Mutations in a minibinder against a DUF1795 domain-containing protein

The target was a DUF1795 domain-containing protein from Bacteroidota.

Target sequence: MKNTLLLFLLSVLVSPAWSQNDSTAYLATDMRFDSLESTNRYIHPSGLSLRYPPVWTRDMRVSNNELVVYLRKNDPGDPYKFRELLTVTAETVADTNATLQQLTDLYTTMTEKTWEQYDIFFEVLAVHQLAVNGIPVVVVRARLPKLSQEKLIFIFARKQEVFTMEYTASDITFLRFTNDIWKVANSMAFLER

Starting binder sequence: MESIEEILKKRFKKIKKYLLELAEEEEEEGDLSEEEKEEIKEYKEKIKKLKSFEDAHEMKEKLTKEKKNSKLVVKLRFPLHISDELKEYILSKE

Modelled complex:
Amino acid sequence: MKNTLLLFLLSVLVSPAWSQNDSTAYLATDMRFDSLESTNRYIHPSGLSLRYPPVWTRDMRVSNNELVVYLRKNDPGDPYKFRELLTVTAETVADTNATLQQLTDLYTTMTEKTWEQYDIFFEVLAVHQLAVNGIPVVVVRARLPKLSQEKLIFIFARKQEVFTMEYTASDITFLRFTNDIWKVANSMAFLER
Amino acid sequence: MESIEEILKKRFKKIKKYLLELAEEEEEEGDLSEEEKEEIKEYKEKIKKLKSFEDAHEMKEKLTKEKKNSKLVVKLRFPLHISDELKEYILSKE
């Protein structure tokens, strides 16, 4: 009786939270490019610098104020026609006393409200606070079940700007590129500006 | 069966409606300066003129380039950014 109750309690304590641990494969926080010379470089006007694989295709129609990169070429024979996407955007922060968690809460709340107006549920699955090269970052895992999409979102700030780096993929291909996304994240640096 | 063009038009009407609702919510807040009231009025007129996802994308790009960060402008960027994502999703189902 005593051992049976303990095993049941351990099962209950682990099941919902730790079955989600199979989904933490997206936290490949130690992945780094072997050589930066084999990468492409993006420099935001604020001085944010990052690297990405040269096989990814940057959308050159957008200005340097934003990064839009497709992670693979369009393939007509592919049953999943949505190309995986990495974007980087920046916003100037009016309240310089806002914490990164407050900026994250604003982002998720407004994003949820906006998708709801389109009858699309935006679900936050996890929020992680960690450091990337000494930069405080909030990482949000989210999904849009109606669109069969998942997102990994990096929110960080410097001076009066908040940055959002957002990886979007189909729910089937999401884990395919997360190691490379973490290589991009771990290449981030702020040049003096 | 709706064409892609009909789906885009129908979805854009909802986006435009939501943009106007955001502006109207900000207009109803107390403690607005005269400058803030005029800014809201200007954006309401700009939103009323939007006719397509392409117009919304252009408005998003202009707001980003101008770096205006009033409370209303920050709120408008969410549906404008998301409209690009929704357009791409609709087109990917073609």

All structures and effects on binding were predicted by computation rather than measured.

(1) The L86Q variant's affinity for the target was estimated to be far lower than that of the starting binder, the initial reference. In binder helix 4, L86 had rested against target Y118, whereas the variant could not be placed reliably on the target. A polar amide was probably a poor substitute for a hydrocarbon beside that aromatic ring.

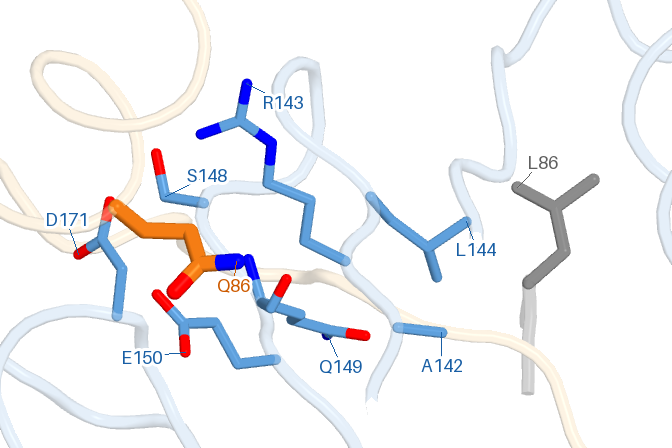
L86Q laid onto the reference pose, with the old side chain in gray, the new one in orange and target residues, including L144, S148 and Q149, in blue. These views use one predicted model apiece and draw its polar contacts as dashes; the text follows the consensus of the predictions, so the two can differ.

(2) Were the binder to take on F78T, the prediction indicated, the result would be a large loss of binding. F78, also in helix 4, had lain against target Y107 and M110, and with threonine no dependable complex emerged. The short, partly polar side chain presumably could not cover this hydrophobic patch.

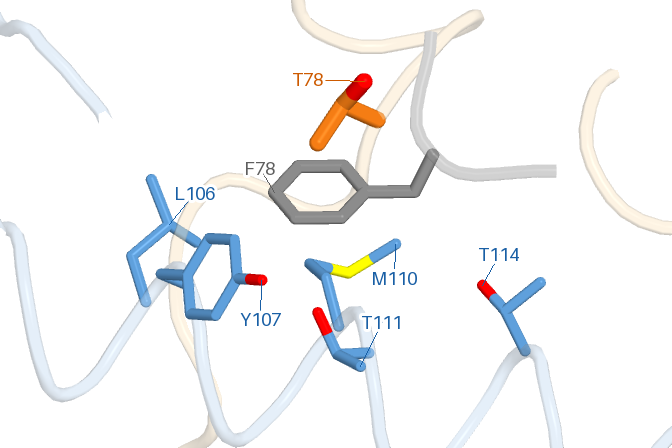
F78T laid onto the reference pose, with target L106, Y107, M110, T111 and T114.

(3) Predicted binding of the target after L86F improved. Where leucine had met only target Y118, phenylalanine reached W115 and I120 as well, suggesting that the larger ring filled this hydrophobic site more completely. Binder F53 also gained contact with Y118, while binder K75 left target M110. Binder R11 exchanged its hydrogen bond to the Y118 backbone for packing against that residue and a salt bridge with target D119. This variant became the reference.

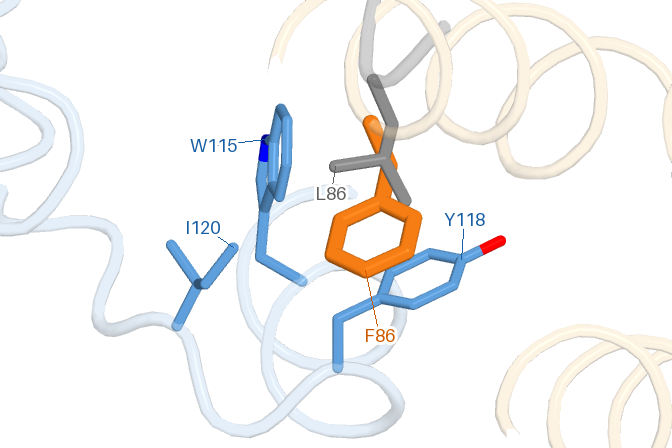
L86F with target W115, Y118 and I120.

(4) It was through Y89H that the binder was next modified, and its computed affinity fell sharply. Y89 in helix 4 had leaned on target L147, but the histidine variant had no well-defined binding mode. The smaller, more polar imidazole probably made a poorer partner for leucine.

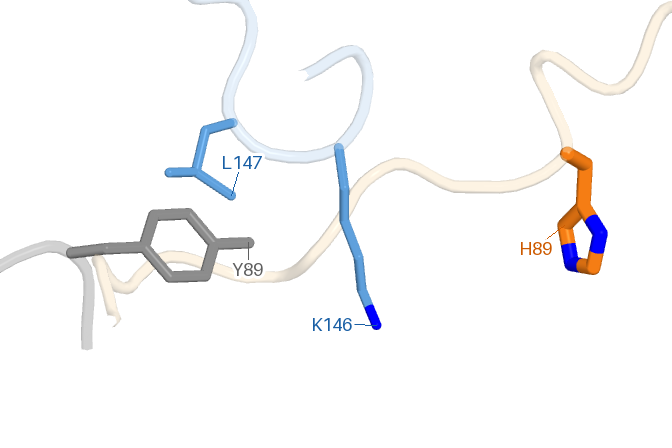
Y89H laid onto the reference pose, with target K146 and L147.

(5) Once N69K was introduced, the modelled interaction weakened greatly. N69, in a binder loop, had sat against target T92, and with lysine the binder's position became uncertain. A long, charged side chain may have fitted that spot poorly or altered the loop's shape.

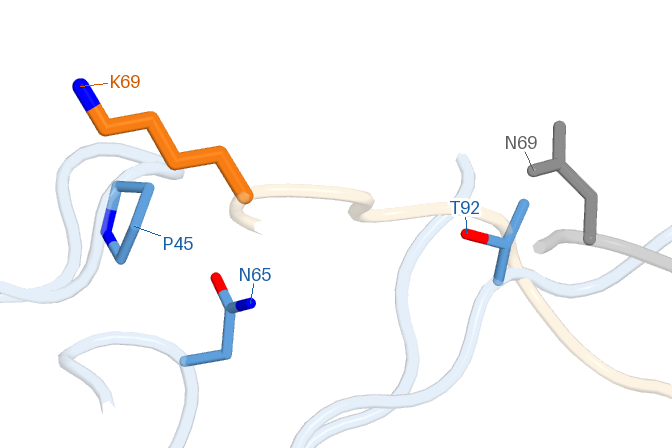
N69K laid onto the reference pose, with target P45, N65 and T92.

(6) The predicted affinity of the T64S variant, set against the reference, came out far behind. T64 in helix 3 had contacted target N65 and E66 and made a backbone hydrogen bond to N65. The variant yielded no trustworthy arrangement. Serine retains the hydroxyl but lacks threonine's methyl group, which may have supported packing at the interface or within the binder.

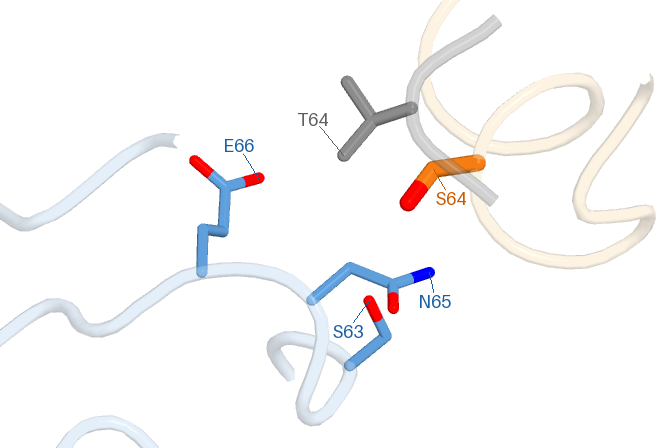
T64S laid onto the reference pose, with target S63, N65 and E66.

(7) The E94D variant's affinity was estimated to be far lower than that of the reference. E94, the binder's C-terminal residue, had only grazed target K81, yet with aspartate the complex could not be modelled with confidence. The mutation preserved the charge, and so faint a contact did not explain the loss.

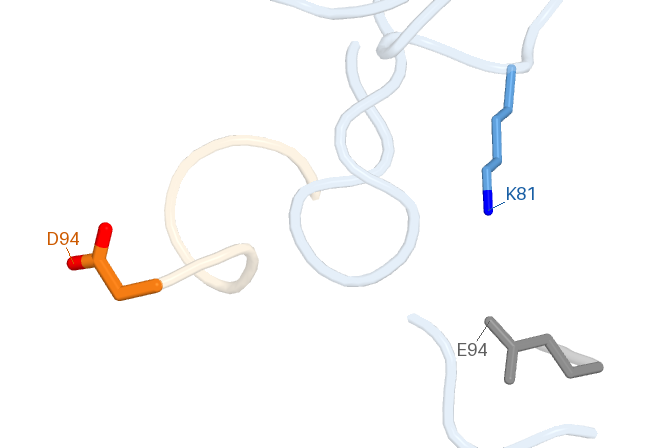
E94D laid onto the reference pose, with target K81.

(8) Were the binder to take on K14R and Y89Q together, the expected result would be a large loss of binding. K14 in helix 1 had brushed target Q117 and D119, and binder Y89 had covered target L147. No reliable placement was found for the variant. Removing the tyrosine ring was a plausible cause, given variant 4, but the effects of the two mutations could not be separated.

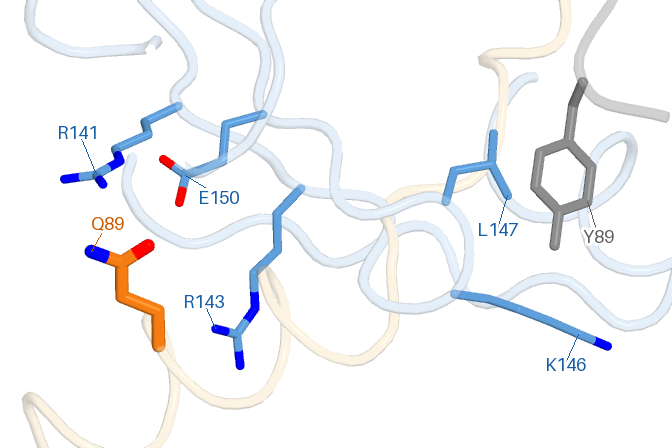
Y89Q laid onto the reference pose, with target residues including K146, L147 and E150.

(9) Modelled binding after Y18P deteriorated severely. Y18 in helix 1 had stretched across target K113, T114 and Q117, and without it the binding geometry was uncertain. Proline removed a broad contact surface and, lacking a backbone amide hydrogen, probably disturbed the helix too.

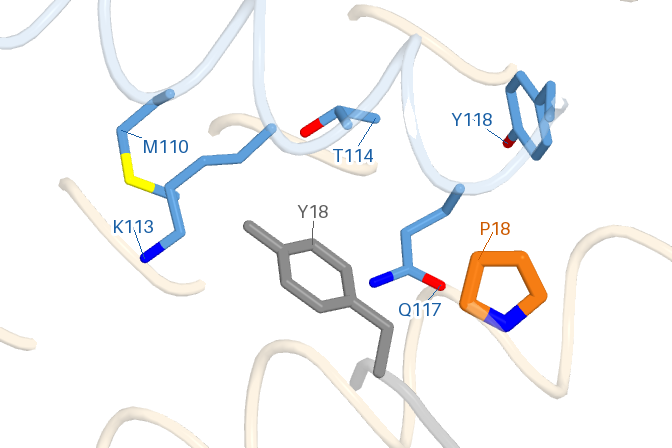
Y18P with target M110, K113, T114, Q117 and Y118.

(10) The binder was modified through F86M, and its predicted affinity fell steeply. F86 had nestled among target W115, Y118 and I120, whereas the methionine variant lacked a convincing bound structure. Hydrophobicity alone thus seemed insufficient. The site apparently preferred a flat ring, or failing that a branched leucine, to a flexible chain such as methionine or glutamine.

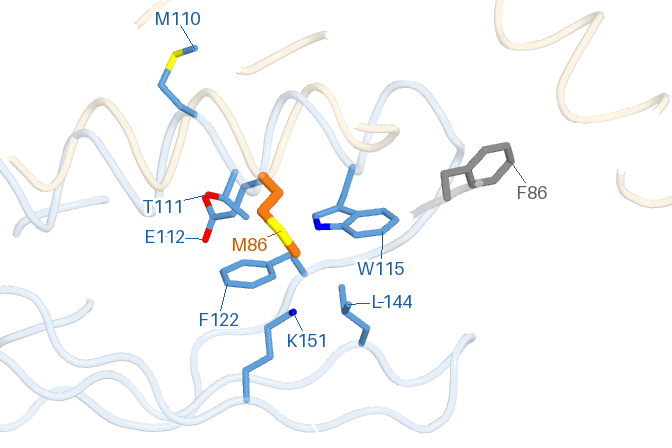
F86M laid onto the reference pose, with target residues including T111, W115 and F122.

(11) Once R11N was introduced, the computed interaction weakened greatly. R11 in helix 1 had contacted target Y118 and formed a salt bridge with D119. Asparagine met target Q117 and Y118 and hydrogen-bonded to the Y118 backbone, but the salt bridge was gone. Binder K14 gained a hydrogen bond to the Q117 backbone, while binder Y18 and L22 parted from target T114 and M110, respectively. The new hydrogen bonds apparently could not make up for the lost charge pair and packing.

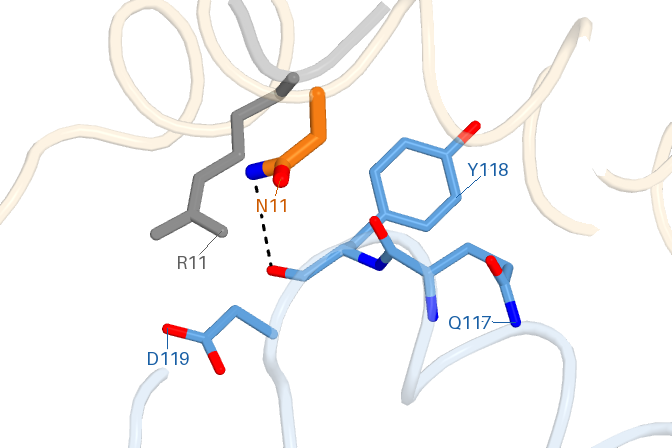
R11N with target Q117, Y118 and D119.

(12) The estimated affinity of the K65S variant came out far behind that of the reference. K65 in helix 3 had made only glancing contact with target N65, and the variant could not be positioned with any certainty. The contacts offered little explanation, although serine's lower helix propensity may have contributed.

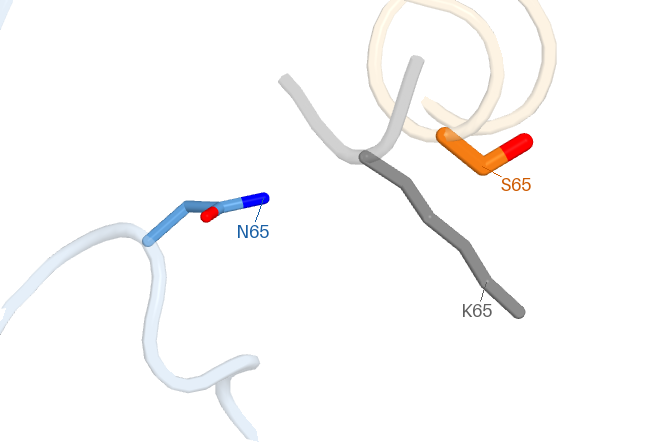
K65S laid onto the reference pose, with target N65.

(13) The L22I variant's affinity was estimated to be higher than that of the reference. At this helix 1 position, both side chains lay against target M110, and no contacts changed elsewhere. Isoleucine's different branching may have given a closer fit, though the contacts did not establish this. The variant, carrying L86F and L22I, became the reference.

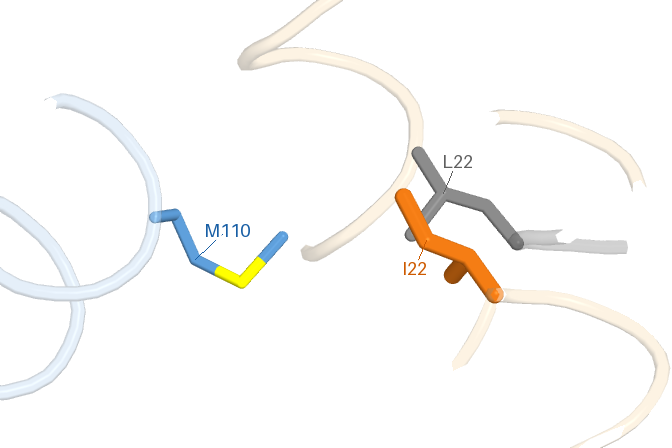
L22I with target M110.

(14) Were the binder to take on H81R, the predicted result would be essentially no change in binding. H81 in helix 4 had skimmed target T89, and arginine touched target Y107 and T111 just as lightly. Binder I15 lost contact with target Q117, as did binder I22 with target M110. Position 81 appeared peripheral, and the mutation was not retained.

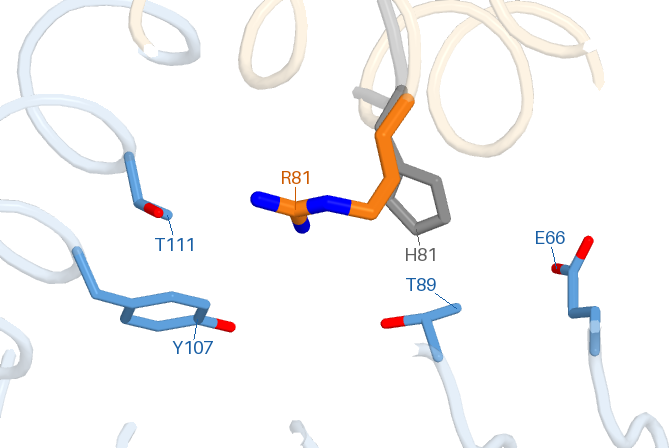
H81R with target E66, T89, Y107 and T111.

(15) Predicted binding after T64S, now made in the reference containing L22I, deteriorated greatly. Here T64 had only marginal contact with target E91. Serine kept no consistent target contact, and the binder sat differently on the target. As serine fared badly whether threonine's contacts were close or faint, the methyl group may have helped shape the binder itself.

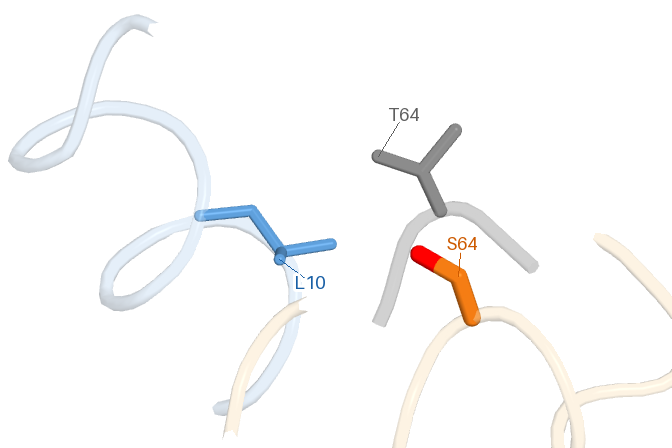
T64S with the reference binder laid onto the variant's pose, showing target L10.

(16) It was through F78Y and P79A together that the binder was modified, and its computed affinity rose. In helix 4, Y78 kept phenylalanine's contacts with target L106, Y107 and M110 and added E91, while A79 only grazed target T114, against which proline had packed. Binder K14 gained contact with target Q117, binder I82 settled against target Y118, and binder S83 hydrogen-bonded to that same tyrosine. The new hydroxyl may have suited the patch's polar edge, and alanine may have allowed a more regular helix, but neither mutation was tested alone. Both were retained.

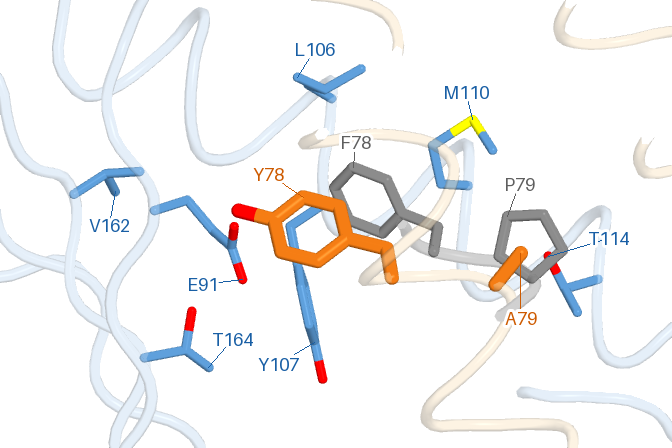
F78Y and P79A with target residues including E91, L106, Y107, M110 and T114.

The best design overall was variant 16, which combined L22I, F78Y, P79A and L86F and was predicted to bind far better than the starting binder, with a confidently modelled interface.

Final binder sequence: MESIEEILKKRFKKIKKYLLEIAEEEEEEGDLSEEEKEEIKEYKEKIKKLKSFEDAHEMKEKLTKEKKNSKLVVKLRYALHISDEFKEYILSKE

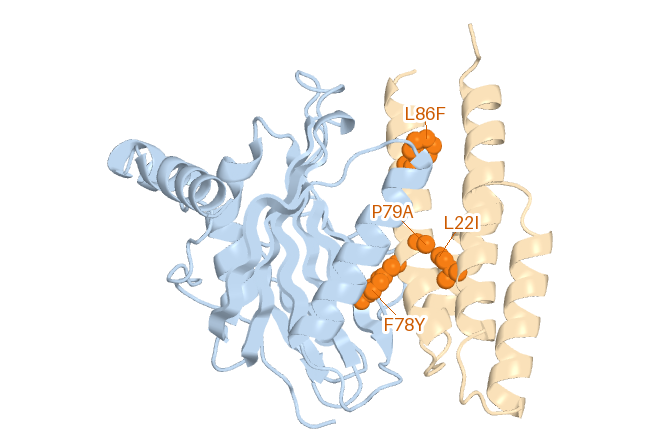
The whole final complex, with the target in pale blue, the binder in pale orange and the side chains changed by L22I, F78Y, P79A and L86F as orange spheres.

The predictions favored a binder that covered the target's helical face from L106 to Y118 with well-fitted hydrophobic side chains. Helix 4 supplied an aromatic ring at position 78 for target L106, Y107 and M110, isoleucine at 82 and phenylalanine at 86 around target W115 and Y118, and tyrosine at 89 for target L147. Tyrosine at 78 was favored in combination with alanine at 79. Helix 1 added I15 and Y18 near target Q117, and isoleucine at 22 against target M110. Complementary charges bordered this core, with binder R11 pairing with target D119, binder R77 with target E66 and E91, and binder E85 with target K151. Of these pairs, only the first was probed by mutation.

The predictions disfavored smaller or flexible replacements for the binder's rings at 78, 86 and 89, proline at 18, and neutral asparagine in place of R11. They also favored keeping binder T64, K65, N69 and E94, where even modest changes at the margins of the interface brought large predicted losses.